Biochemist: A histidine, touched by both chains of our antibody Fv, stands out in this site on Rhodococcus chorismate mutase.

The target is: MTAVAEPGTTDSELPRLRADIDGLDAELLAVVRRRIALERRIGQLRVGTGAPRVTHAHDMSVIRRYAAELGEDGTALALVLLRLR

The starting antibody is: VH: EVQLVESGGGLVQPGGSLRLSCAASGFDKDSSLTNWVRQAPGKGLEWVGQIIGFKDLATTHYAESVKGRFTISRDDSKNSLYLQMNSLKTEDTAVYYCARLDIYSGGGMEYWGQGTTVTVSS VL: DIVMTQTPLSLSVTPGQPASISCKSSQSLLYSDGYTYFNWVLQKPGQSPQRLIYEASNRDSGVPDRFSGSGSGTDFTLKISRVEAEDVGVYYCMQYLDDPTFGQGTKLEIK

Computed backbone of the complex, before any changes:
């Protein structure tokens, strides 16, 4: 945050923070879309090459990672991401 | 403290249907993975299917031998899982176990119920 | 499916003597997350199965220290340093790297 050119008031801070959240949401969605594409590519390679499926280990690994950071909400987020592929 | 109780087994004719239940207590519902495993008389253990996740986010997987005939579902309000078995065959005769894992506590099938017996016979 | 092959399928042991059961998987059970997706399960006579060893080498709660699991990759071993009468039952290896599969079982008897 380097926006110090204008004097801050309580009235101006709320709209600015909301805009910052909108920007972060755009970034988050872009990353999610890239993640979906990678997961789909991994799935295609497993089918096309006869590579080991190992789907359970992969899914558990993702769930554990997200749950470790965000608990119950992390588990839910991981399940949504796995479903999106 | 942790308990799994299967129920709903019985005698059914080939082509019939049966629904098994697995009631769970003492589990963290949000970190659970549950499997159905069966054991034919005098035989070893055979995995049937699994459900991972909760509510609308749950996903299921099935052994090839039961795919299309068996469906796993859950009722979070009762902390219960179900195995709907349709188009039953004599080779489906077995004791059916539910086996559950908390994803933080180790791997595989950490807790097992007592089993419920399904007999498919004319 | 990943095939699990146990040897021996039957084992008769004098009380107080050691026992060893081997299990070989058709592919490595070590995943890139550092975990080995392999368990030992015991089914005592007239009882349901119970987990004995998880992640190849960790004893479950309440399992005596005379039980030990070892191995990695594709080759796994369960050892009992001194067999007791309560150890009678069928021992299954299993993998959960993908759709779970079990070995044929090893029946342990006291002679």

Structural biologist: Every structure and effect here is computed, not measured. Numbering runs sequentially along each chain. HC and LC mark the antibody's heavy and light chains; unprefixed residues are the target's.

Biochemist: The first trial is HC L33→Y + LC Y96→H. Both original residues rest against H56. Is this a worse binder than the start?

Structural biologist: No, it is predicted to bind about the same, so the start remains the running best. HC Y33 also reaches M60, and LC H96 hydrogen-bonds to H56, apparently without net benefit.

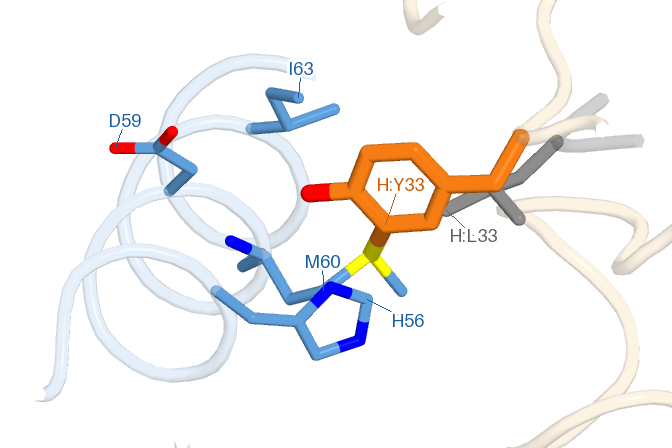
HC L33→Y, old side chain gray and new orange, with target H56, D59, M60 and I63 in blue. Each close-up shows one of several predicted models, with close polar atoms joined by dashes; a bond that most other predictions lack is treated as absent in the text.

Biochemist: HC I103→E + LC L97→V changes an isoleucine touching M60 and I63 and a leucine touching V54 and A57. Is binding tightened or loosened?

Structural biologist: Loosened, by the look of the prediction. The glutamate loses M60 and the valine loses V54. Placing charge against hydrophobic side chains probably costs something, though either mutation could be responsible.

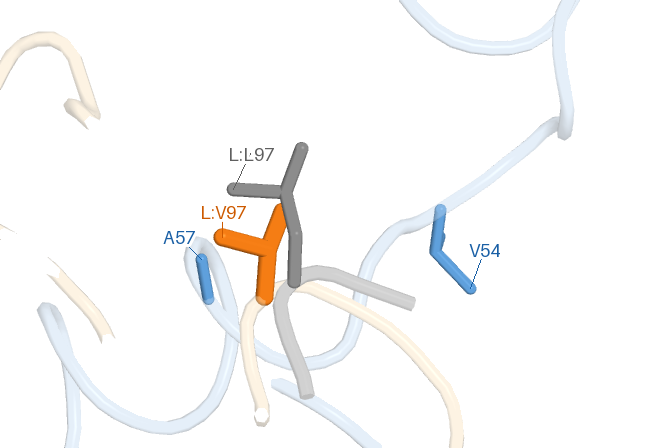
LC L97→V with target V54 and A57.

Biochemist: In LC Y35→L + LC Y96→A, the first tyrosine grazes R64 and the second lies against H56. Does stronger binding result?

Structural biologist: No, computed binding matches the running best. The leucine still grazes R64, and the alanine's backbone hydrogen-bonds to H56. Neither ring seems essential.

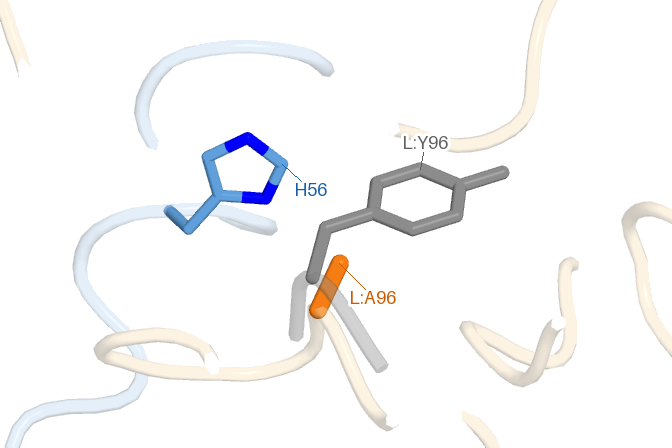
LC Y96→A with target H56.

Biochemist: Take LC Y37→S + LC L97→F. The tyrosine contacts H56 and A57 and hydrogen-bonds to R64; the leucine meets V54 and A57. Does the fit improve?

Structural biologist: No, predicted binding worsens. The complex is too uncertain to read contacts from, but serine is probably too short to do the tyrosine's work.

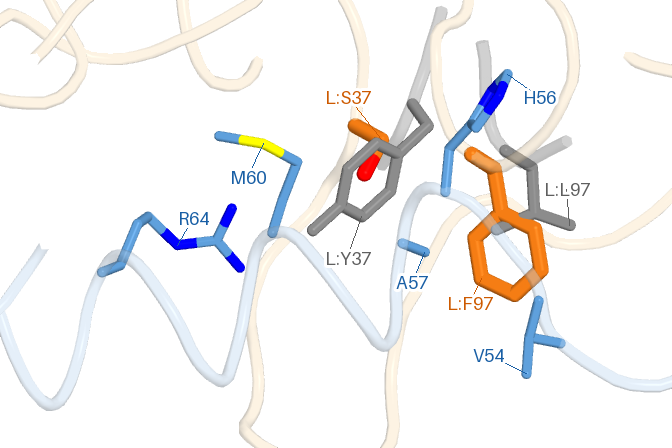
LC Y37→S + LC L97→F with target V54, H56, A57, M60 and R64.

Biochemist: HC D30→Q + HC Q50→K replaces an aspartate close to the like-charged E72 and a glutamine skimming H56. Is the binder worse?

Structural biologist: No, it is modelled as about the same. HC Q30 only brushes E72, and HC K50 hydrogen-bonds to H56. Any relief of charge repulsion appears small or offset.

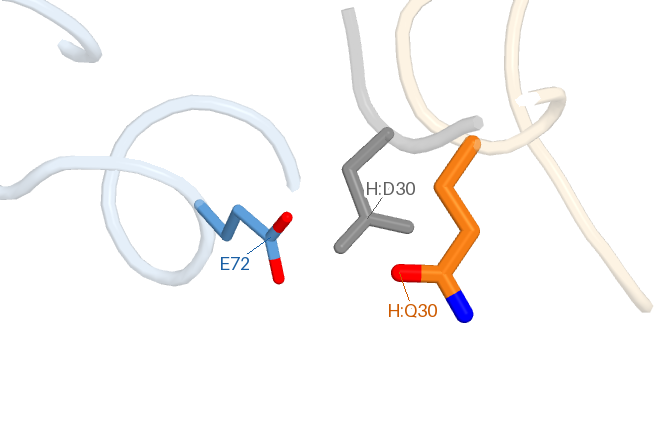
HC D30→Q with target E72.

Biochemist: With HC L57→I + HC Y104→D, the leucine starts against A76, L79 and V80, and the tyrosine against A67. Tighter or looser?

Structural biologist: Seemingly neither, in the prediction. Isoleucine covers the same hydrophobic patch, while the aspartate makes no lasting contact. The tyrosine's contact with A67 looks dispensable in this design.

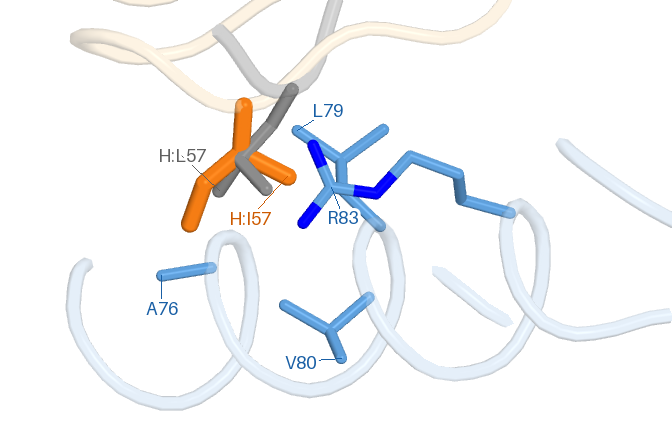
HC L57→I with target A76, L79, V80 and R83.

Biochemist: HC F54→H + LC D99→E alters a phenylalanine lying on A76 and L79 and an aspartate salt-bridged to R53. Does that strengthen binding?

Structural biologist: No, binding is expected to weaken, and no reliable arrangement emerges. Glutamate preserves the charge, so I suspect the polar histidine suits that hydrophobic patch poorly, but the effects aren't separated.

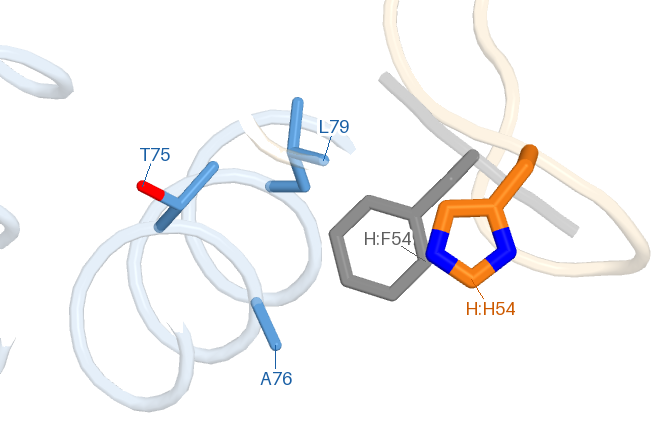
HC F54→H with target T75, A76 and L79.

Biochemist: What about LC Y31→L + LC Y37→W? The first tyrosine touches V54, A57 and S61 and hydrogen-bonds to H58; the second hydrogen-bonds to R64. Is complementarity improved?

Structural biologist: No, modelled binding worsens, with no trustworthy placement of the antibody. Both hydroxyls are gone, so lost hydrogen bonds are a plausible cause, and tryptophan may also crowd the site.

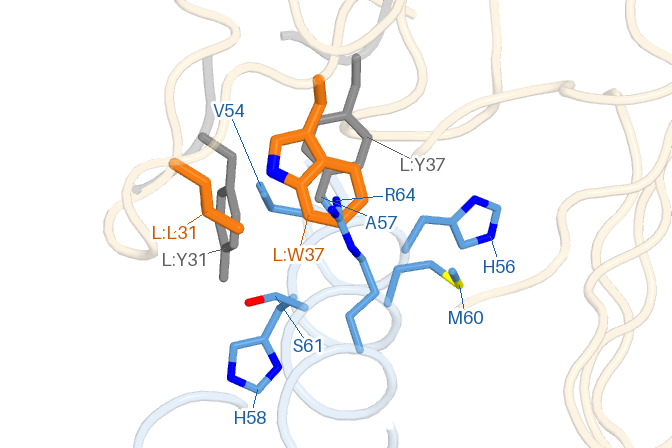
LC Y31→L + LC Y37→W with target V54, H56, A57, H58, S61 and R64.

Biochemist: In HC G108→D + LC Y96→Q, the glycine has no stable contact and the tyrosine leans on H56. Does this bind worse?

Structural biologist: No, about the same by prediction. The aspartate just reaches H56, and the glutamine keeps the packing there. LC position 96 again looks tolerant.

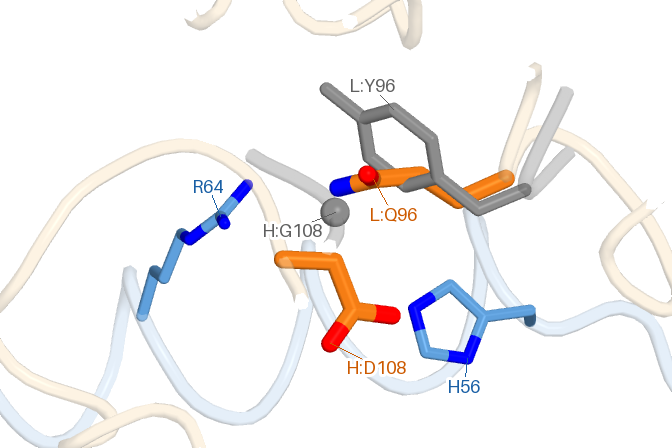
HC G108→D + LC Y96→Q with target H56 and R64.

Biochemist: HC A58→Y + HC G106→S changes an alanine without steady contact and a glycine brushing R64. Is binding tightened or loosened?

Structural biologist: Tightened, going by the prediction, and this becomes the running best. The new residues only graze R83 and R64, respectively. Elsewhere, HC I52 gains L79, HC F54 gains E72, and HC K55 forms a salt bridge with E72, while some other contacts lapse. The benefit may come indirectly, through loop shape.

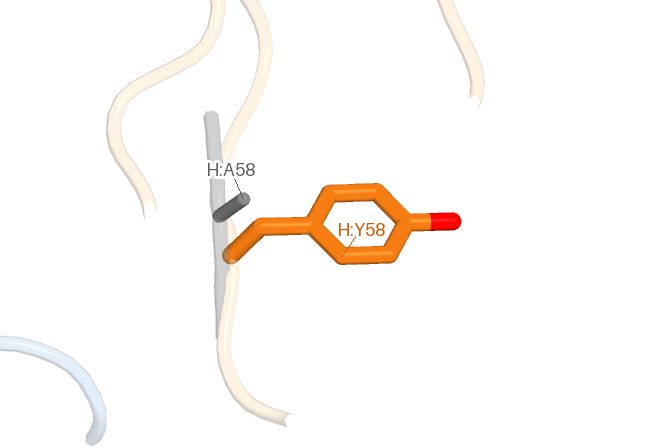
HC A58→Y, with no target residue near enough to be drawn.

Biochemist: On that background comes HC L57→Y + LC D33→L. The leucine covers A76, L79 and V80, and the aspartate now forms a salt bridge with R64. Is binding stronger?

Structural biologist: No, computed binding weakens. The tyrosine covers the same patch, but the salt bridge disappears, as does LC Y37's hydrogen bond to R64. Depriving that arginine of polar partners is a likely cost.

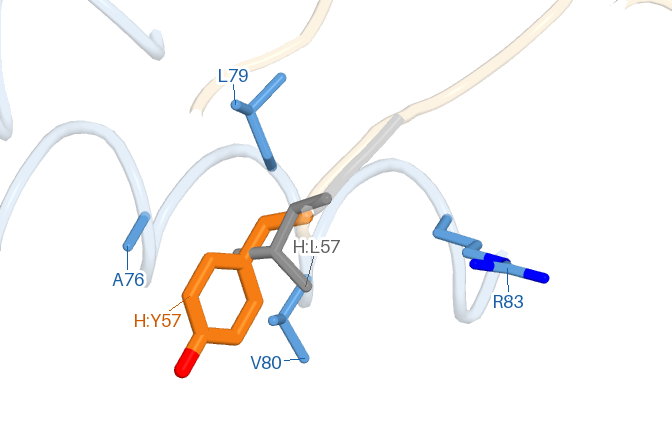
HC L57→Y with target A76, L79, V80 and R83.

Biochemist: Consider HC Y104→W + HC S105→M. Here the tyrosine touches I63 and hydrogen-bonds to T75, while the serine skims M60 and R64. Do the surfaces fit better?

Structural biologist: No, predicted binding worsens. Tryptophan sits against A67 instead, methionine only brushes R64, and LC Y31 loses its hydrogen bond to H58. Aspartate was tolerated at HC position 104 earlier, so perhaps the tyrosine matters more once it engages T75, or the added bulk is the problem.

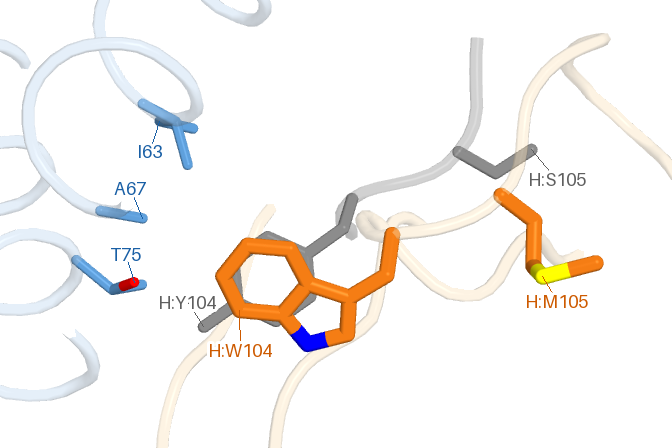
HC Y104→W + HC S105→M with target I63, A67 and T75.

Biochemist: In HC F54→H + LC Y37→D, the phenylalanine spans E72, T75, A76 and L79, and the tyrosine meets H56, A57 and R64. Is this worse than the running best?

Structural biologist: Yes, it is predicted to bind far worse. Histidine loses L79, and aspartate retains only a glancing contact with A57. Weakening two separate parts of the interface together may explain the large drop.

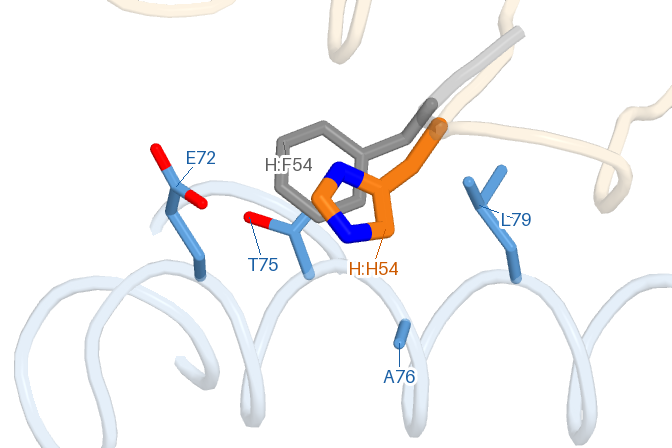
HC F54→H with target E72, T75, A76 and L79.

Biochemist: LC Y37→L + LC D98→F replaces that same tyrosine and an aspartate that pairs with R46 and R53 and hydrogen-bonds to T55. Tightened or loosened?

Structural biologist: Loosened, as modelled. Leucine keeps only A57, and phenylalanine rests on P52. Nonpolar packing seems a poor exchange for salt bridges and hydrogen bonds on this arginine-rich surface.

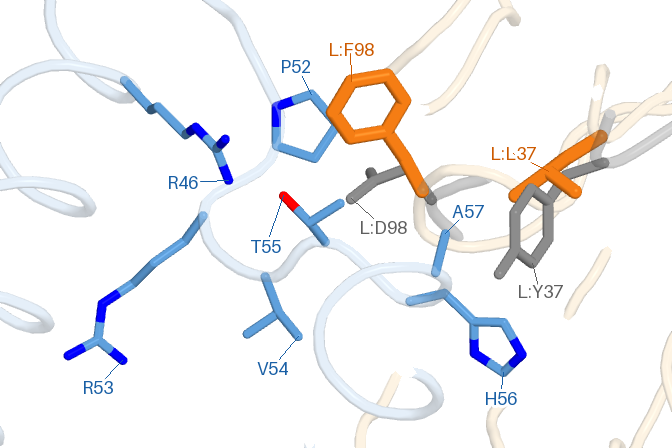
LC Y37→L + LC D98→F with target R46, P52, R53, T55, H56 and A57.

Biochemist: In HC L33→N + LC L97→Y, the first leucine touches H56 and M60. The second touches V54 and A57, with backbone hydrogen bonds to H56 and A57. Does stronger binding result?

Structural biologist: Yes, stronger binding is predicted, making this the running best. The tyrosine keeps those backbone bonds and lies against T55 and A57. The asparagine hardly reaches M60, while HC W47 now meets H56. Repacking around that histidine may help, but neither mutation can be credited alone.

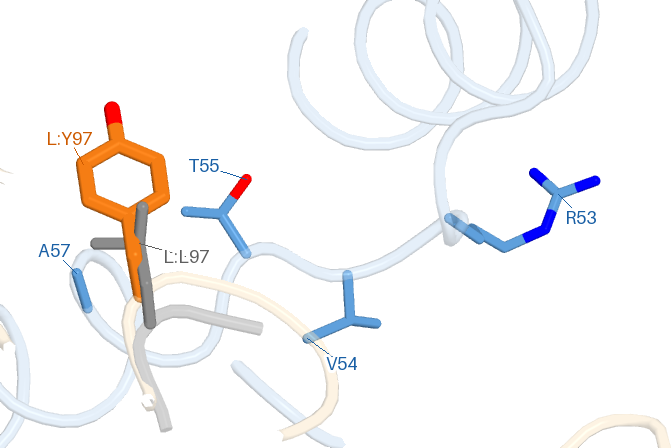
LC L97→Y with target R53, V54, T55 and A57.

Biochemist: HC G53→I + HC M109→F changes a glycine grazing L79 and a methionine with no lasting target contact. Does complementarity improve?

Structural biologist: Yes, computed binding improves, and both mutations are kept. Their own contacts hardly change and don't explain it. Neighbouring HC F54 regains L79, lost in the previous trial, which suggests an indirect effect.

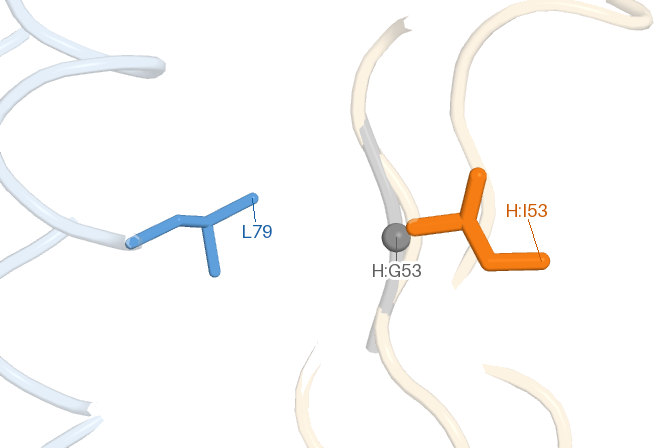
HC G53→I with target L79.

Biochemist: Which design ranks highest overall?

Structural biologist: That one, carrying HC L33→N + HC G53→I + HC A58→Y + HC G106→S + HC M109→F + LC L97→Y. It is predicted to bind far better than the start, with a confidently modelled interface.

Its sequence is: VH: EVQLVESGGGLVQPGGSLRLSCAASGFDKDSSNTNWVRQAPGKGLEWVGQIIIFKDLYTTHYAESVKGRFTISRDDSKNSLYLQMNSLKTEDTAVYYCARLDIYSSGGFEYWGQGTTVTVSS VL: DIVMTQTPLSLSVTPGQPASISCKSSQSLLYSDGYTYFNWVLQKPGQSPQRLIYEASNRDSGVPDRFSGSGSGTDFTLKISRVEAEDVGVYYCMQYYDDPTFGQGTKLEIK

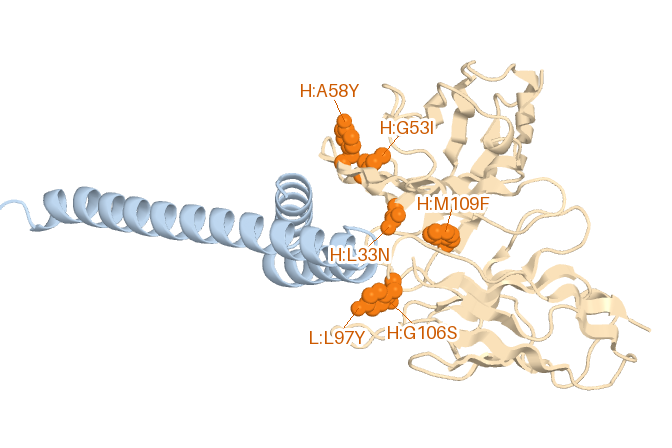
The whole final complex, target pale blue and antibody pale orange, with side chains that differ from the start as orange spheres.

Biochemist: So what does this target want from a binder?

Structural biologist: The predictions favor hydrophobic side chains against the helical surface formed by I63, A76, L79 and V80: HC I52, HC F54, HC I103, and leucine or isoleucine at HC position 57. They favor tyrosines that both pack and hydrogen-bond, with LC Y31 at H58, LC Y37 at R64 and, in the later designs, HC Y104 at T75. Opposite charges pair LC D33 with R64, LC D98 with R46, and HC K55 with E72. H56 is held by HC W47, LC D99 and the backbone of LC Y97, while LC position 96 accepts varied side chains.

Because the mutations come in pairs, individual blame remains an inference. Still, the predictions argue against replacing LC Y37, making HC F54 or HC I103 polar, or trading the arginine-facing aspartates for hydrophobic residues.